Researcher: The target is the THUMP domain of a probable tRNA sulfurtransferase from Sulfurisphaera tokodaii: KGDFSKLSKVFGIASFSPADVISFSKLQDIVDFVKNKYAEKVKGKKFAIRVRRVGKHNFTSLDAAKVIGSSLYPYSSGVDLENPEIEIHVDIRQDYAYVYDKV

The starting binder is a nanobody: EVQLLESGGGEVQPGGSLRLSCAASGFVFSDYYLSWYRQAPGKQREWVSTITGSGLTEYAESVKGRFTISRDNAKNTLYLQMSSLRAEDTAVYYCAAILAFYSVDVRLNEDGYDYWGQGTLVTVKP

Co-folded model of the target and the binder:
């Protein structure tokens, strides 16, 4: 973790944040957490969301990405799926989610 | 107040060409992925093509090599250039827009689109 982040910046290697692990019972629990964690970080930036989902839920990966992305969009400078300034990852399991970002 | 307005449909002979346009207003056009869908009489709506904000394109296998999707972000307009038209291309063509902040495969999730146009009819004569 020490010099790897500096190496990724110098040589164009992408870097990831440590993941937060959260428990949830409904999609809104994830949305609230992600909004709280990232609303400030997306200010002035173009962002993208990546959702992966494994398990049985009443929502799809697209549903989740849309609701999470919509919660952050007003704070941001817009979206860019190809070249985001911050890429927010939400990896949804049955009743846990991993939340992290790539700059 | 969001509008997607298709134009350019009409009748054409097999092998002919048409160019469809979709004029957009009421949203930040460059933030959205844009797609064309089509619906033949008695069939389910099917995906035709998608173009990203940066101009990356994908096409349904049935139209590859014959159709070209493009966008002009300065004019808030989406285009579909159709050539080598066949009878099976007869359909109402719809443009659709989805806010492009997520990396799921939007080609496979028609229900995720935020906005739809009213459609323009393309008829390829037998």

What is the site like?

Modeller: It spans a target helix carrying Leu62, Ala65, Lys66, Gly69, Ser70 and Tyr73, a strand from Phe47 to Arg50, and loop residues including Val79, Leu81 and Glu82. All structures and binding effects here are computed, with no experimental measurement behind them. Numbering runs sequentially along each chain, without an antibody scheme.

Researcher: Call the best design so far the template. What does Phe101Tyr, in CDR3, do to the starting one?

Modeller: It ranks about the same, so the template stays. Tyrosine adds a hydroxyl to the ring, but neither nanobody can be placed reliably on the target, so I cannot assign contacts.

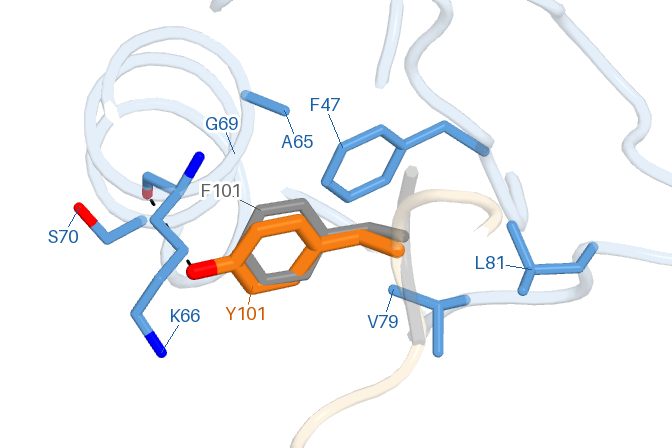
Phe101Tyr, with the old side chain gray, the new one orange, and target residues including Phe47, Lys66 and Val79 blue. Throughout, dashed lines are the polar contacts of just the one model drawn; some don't hold up in repeat predictions, and the text doesn't count them.

Researcher: And Asp31Asn + Leu99Gly + Phe101Tyr?

Modeller: Predicted affinity decreases. The tyrosine alone is neutral, which casts suspicion on losing the CDR1 charge or the CDR3 leucine, but their effects cannot be separated and the binding mode remains uncertain.

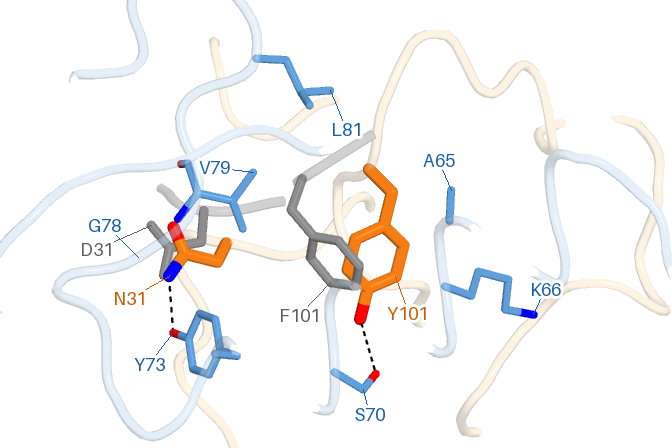
Phe101Tyr and Asp31Asn, with target Lys66, Tyr73 and Val79.

Researcher: What about Phe101Lys?

Modeller: That mutant ranks worse. A flexible, positively charged chain replaces the ring, with no dependable contacts to explain the drop.

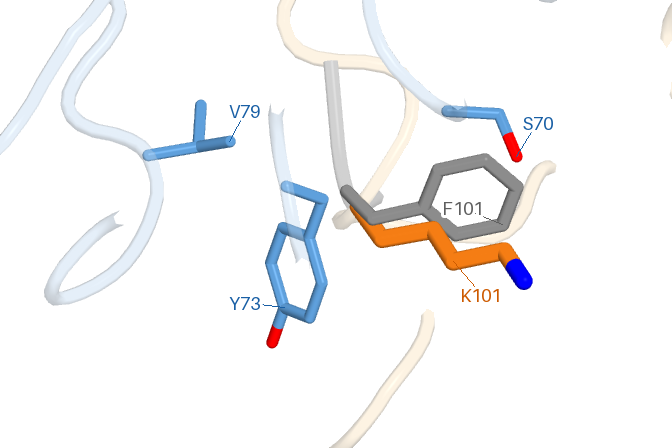
Phe101Lys with target Ser70, Tyr73 and Val79, the old binder overlaid on the new pose.

Researcher: How does Tyr33Asp fare in CDR1?

Modeller: It is expected to reduce affinity. Losing aromatic surface may matter, though the placement is too doubtful to confirm that.

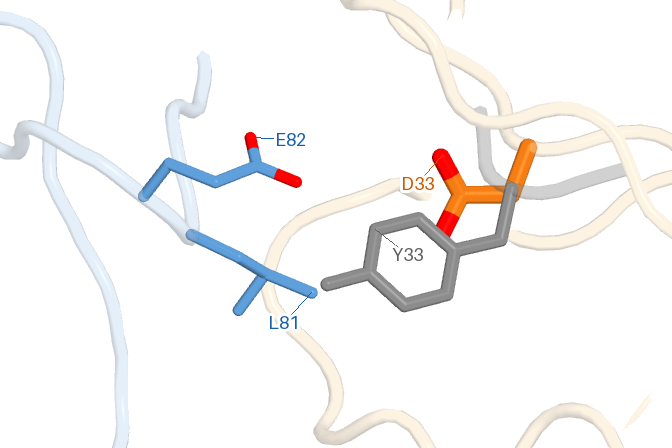
Tyr33Asp with target Leu81 and Glu82.

Researcher: And Phe101Glu?

Modeller: Predicted affinity falls. Neither charge is favored at position 101 in this template, and the geometry is still unresolved.

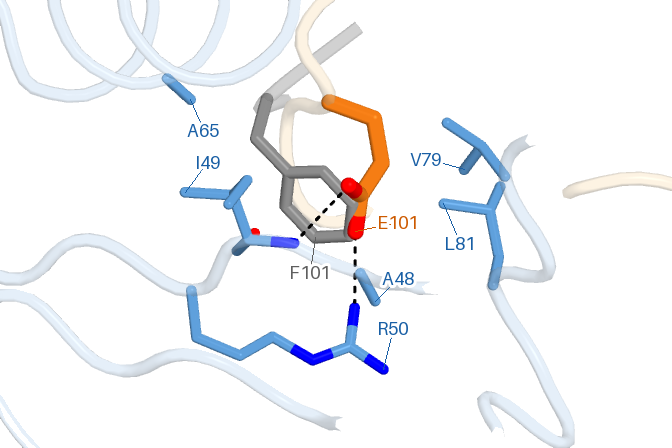
Phe101Glu with target Ile49, Arg50 and Val79, the old binder overlaid on the new pose.

Researcher: What does Val104Phe do in CDR3?

Modeller: The ranking is essentially unchanged, so valine stays. Its contacts are unknown, and the larger phenylalanine finds no consistent partner on the target.

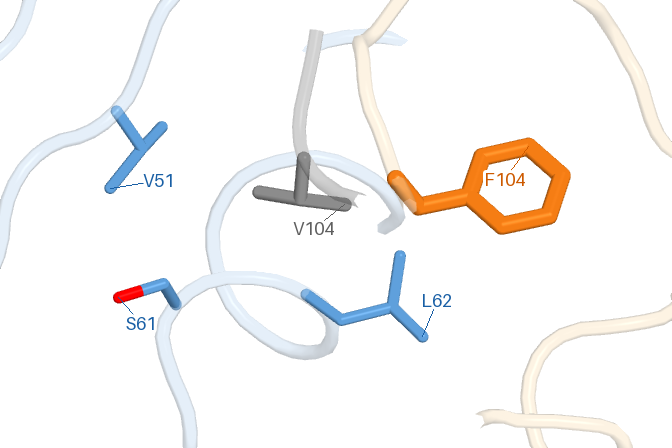
Val104Phe with target Val51, Ser61 and Leu62.

Researcher: How about Phe101Trp?

Modeller: It ranks worse. The bigger ring system leaves the nanobody's orientation unsettled, so no particular clash can be blamed.

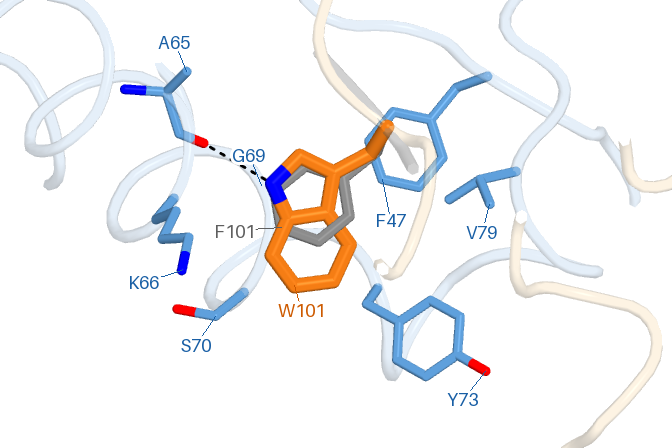
Phe101Trp with target Phe47, Gly69 and Tyr73.

Researcher: And next door, Tyr102Val?

Modeller: Predicted affinity holds about level, and the tyrosine is retained. With neither version reliably docked, this says little about what the ring could contribute.

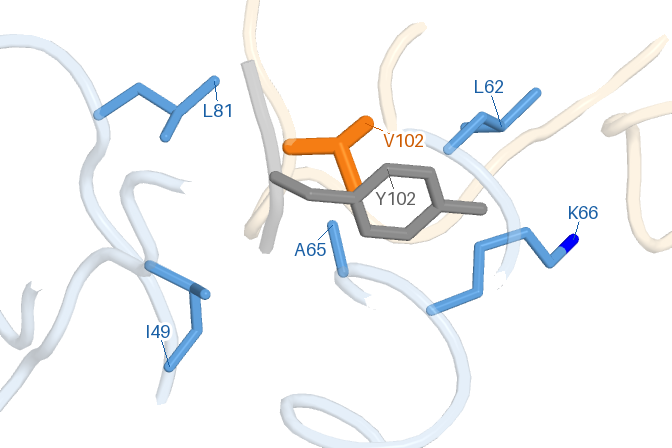
Tyr102Val with target Leu62, Ala65 and Lys66.

Researcher: What comes of Tyr33Val + Phe101Met?

Modeller: The pair is expected to reduce affinity. Both mutations trade aromatic rings for nonaromatic, hydrophobic side chains, but there is no trustworthy interface from which to apportion the loss.

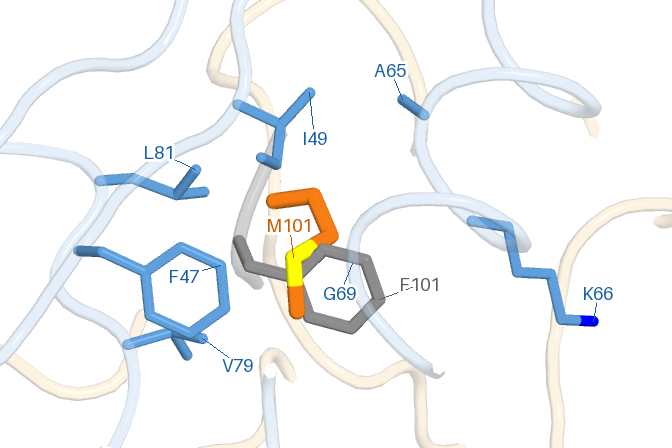
Phe101Met with target Phe47, Ile49 and Val79.

Researcher: And Thr52Glu, in CDR2?

Modeller: This ranks worse. It adds length and negative charge, but the pose is uncertain before and after, leaving the cause open.

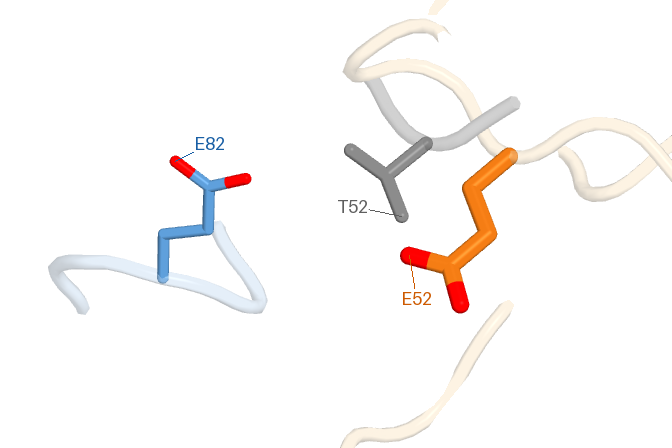
Thr52Glu with target Glu82.

Researcher: What about Phe101Ser?

Modeller: Predicted affinity increases, and this becomes the template. The previously uncertain complex now has a defined arrangement: binder Ser101 rests against target Phe47 and Val79, and its backbone hydrogen-bonds to the backbone of target Ile49. That bond needs no serine hydroxyl, so the small residue may simply help this version of the loop settle against the strand.

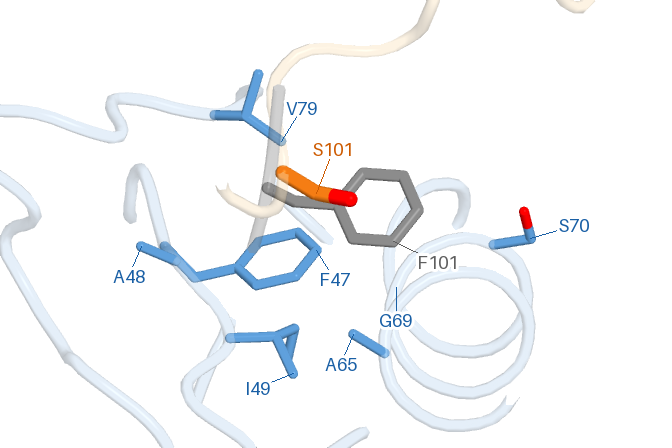
Phe101Ser with target Phe47, Ile49 and Val79.

Researcher: From there, what does Tyr32Asp + Ser101Glu + Tyr102Val do?

Modeller: It ranks far worse. In the template, Tyr32 grazes target Tyr73, Ser101 meets the strand, and Tyr102 lies against target Leu62, Ala65 and Lys66. The mutant loses its defined placement. Removing two rings and adding two acids near a largely hydrophobic surface plausibly hurts, though no single mutation can be blamed.

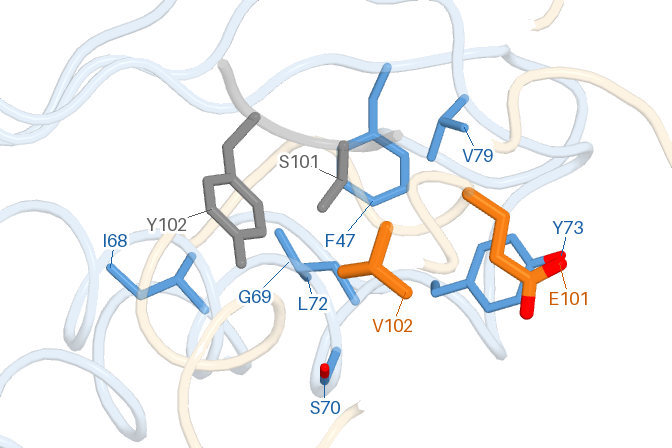
Ser101Glu and Tyr102Val with target Phe47, Tyr73 and Val79, the mutant overlaid on the template's pose.

Researcher: And Ser101Phe + Gly112Ser?

Modeller: Predicted affinity decreases. The template has Ser101's strand contacts and a hydrogen bond from the Gly112 backbone to target Lys66, whereas the mutant cannot be placed with confidence. That fits the earlier behavior of Phe101, although Ser112 may contribute.

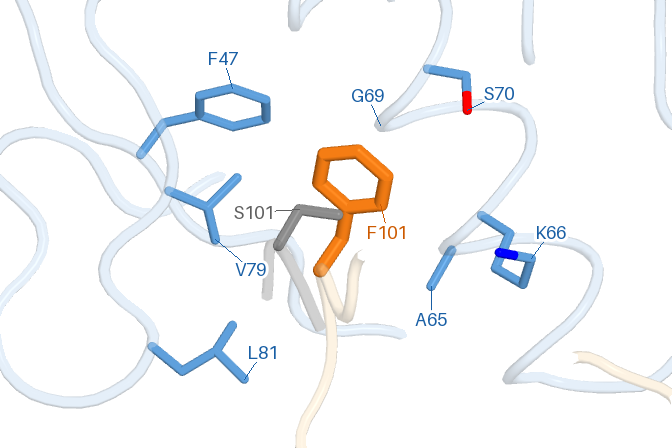
Ser101Phe with target Phe47, Lys66 and Val79.

Researcher: How does Val106Gly fare in CDR3?

Modeller: It is expected to enhance affinity and is carried forward. The contacts do not explain why: neither residue consistently touches the target, and binder Leu99 and Ser101 both lose contact with target Val79. Glycine may allow a more favorable loop shape, but that is an inference.

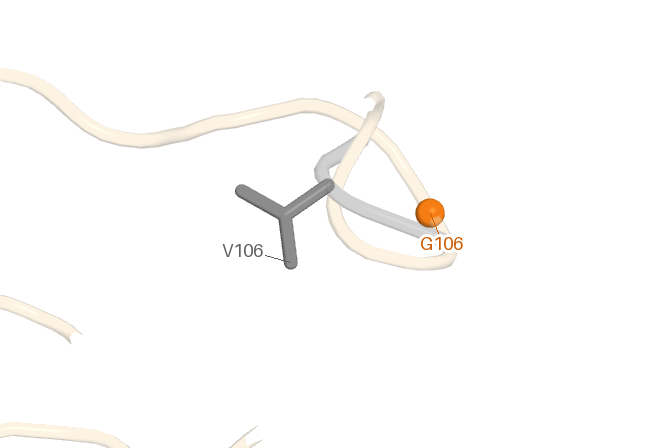
Val106Gly, with the old binder overlaid on the new pose and no target residue near enough to draw.

Researcher: What about Ser101Phe + Ser103Pro?

Modeller: This mutant ranks better and becomes the template. Ser101 touches target Phe47 and bonds to the Ile49 backbone. Phe101 keeps both interactions while also nestling against target Ile49, Lys66, Gly69, Ser70, Tyr73 and Val79. Where Ser103 only skims target Ile49, Leu62 and Leu81, Pro103 sits against Leu81. Binder Leu99 gains a backbone hydrogen bond to target Lys66, while Tyr102 stops leaning on that lysine.

Researcher: Why would phenylalanine suit position 101 now?

Modeller: Target Gly69 has no side chain, which can leave room for a ring between helix and strand. Perhaps Gly106, the rigid Pro103, or both let the loop deliver it there. The earlier Phe101 designs have neither, and no mutant isolates either new mutation in this background.

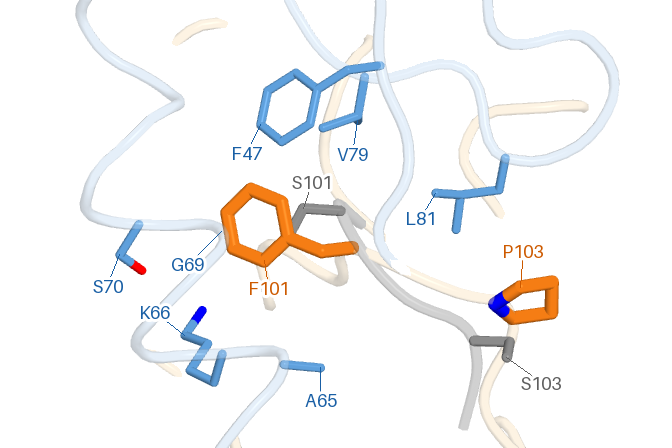
Ser101Phe and Ser103Pro with target Phe47, Gly69, Val79 and Leu81.

Researcher: And Asp31Val + Ala100Tyr + Val104Phe?

Modeller: Predicted affinity drops sharply. The template's Asp31 hydrogen-bonds to target Tyr73 and contacts both it and Val79. Ala100 brushes target Val79 and Leu81, and Val104 brushes Leu62. The mutant has no reliable binding mode. Valine cannot make a side-chain hydrogen bond, and the new rings may crowd the interface, but these possibilities are not separated.

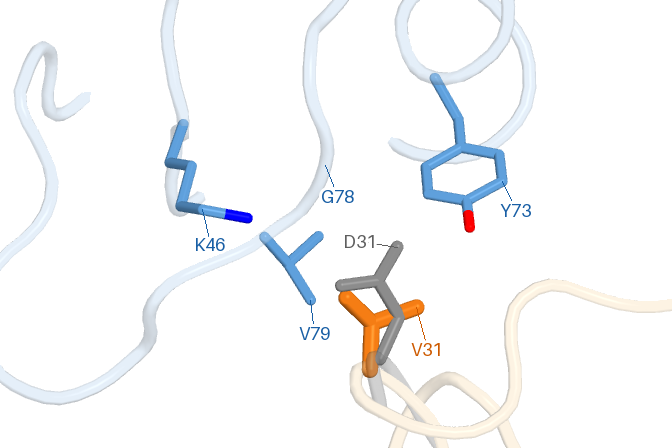
Asp31Val with target Lys46, Tyr73 and Val79, the mutant overlaid on the template's pose.

Researcher: What does Leu56Arg + Ala100Leu + Gly112Ser do?

Modeller: Together they are expected to enhance affinity, and all are kept. In CDR2, Leu56 hardly reaches target Glu82, whereas Arg56 forms a salt bridge with it. Leu100 keeps alanine's glancing contacts with target Val79 and Leu81 and adds one with Leu62. Neither Gly112 nor Ser112 steadily engages the target here. The charge pairing is the most evident explanation, but the gain belongs to the set.

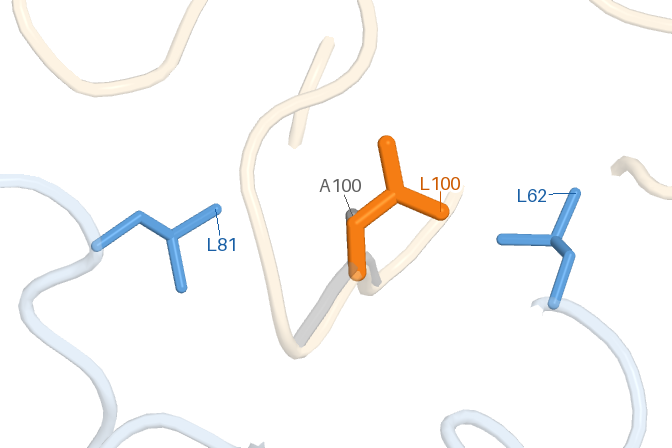
Ala100Leu with target Leu62 and Leu81.

Researcher: Which design is best overall?

Modeller: This last mutant, which ranks far better than the start and has a confidently predicted interface. It carries Leu56Arg + Ala100Leu + Ser103Pro + Val106Gly + Gly112Ser, with position 101 back at phenylalanine.

Its sequence is: EVQLLESGGGEVQPGGSLRLSCAASGFVFSDYYLSWYRQAPGKQREWVSTITGSGRTEYAESVKGRFTISRDNAKNTLYLQMSSLRAEDTAVYYCAAILLFYPVDGRLNEDSYDYWGQGTLVTVKP

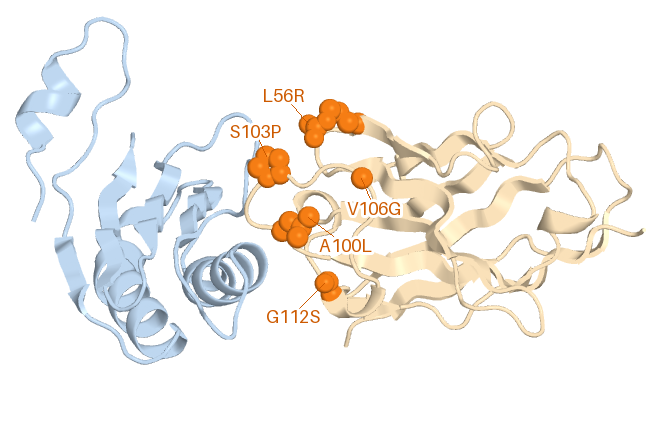
The final complex, with the target pale blue, the binder pale orange, and side chains that differ from the start as orange spheres.

Researcher: So what does this target want from a binder?

Modeller: The predictions favor a hydrophobic CDR3 center. Phe101 lies between helix and strand with its backbone bonded to target Ile49, Tyr102 covers target Leu62 and Ala65, and Leu99 meets target Tyr73. Pro103 and the aromatic CDR1 residue Tyr33 both contact target Leu81. Loop shape appears to matter too: glycine is favored at 106 without steady contact, and serine outranks phenylalanine at 101 in the starting loop.

Polar partners surround that center. Binder Asp31 hydrogen-bonds to target Tyr73, Ser54 and the positive Arg56 engage target Glu82, and the acidic Asp114 and the Leu99 backbone hold target Lys66. The roles of Ser54 and Asp114 rest on modelled contacts alone.

The predictions disfavor charge or tryptophan at 101 and acids at 33 or 52, at least in the starting background. They also weigh heavily against the combinations that strip rings from 32 and 102 while adding acids, or replace Asp31 while adding bulky rings at 100 and 104.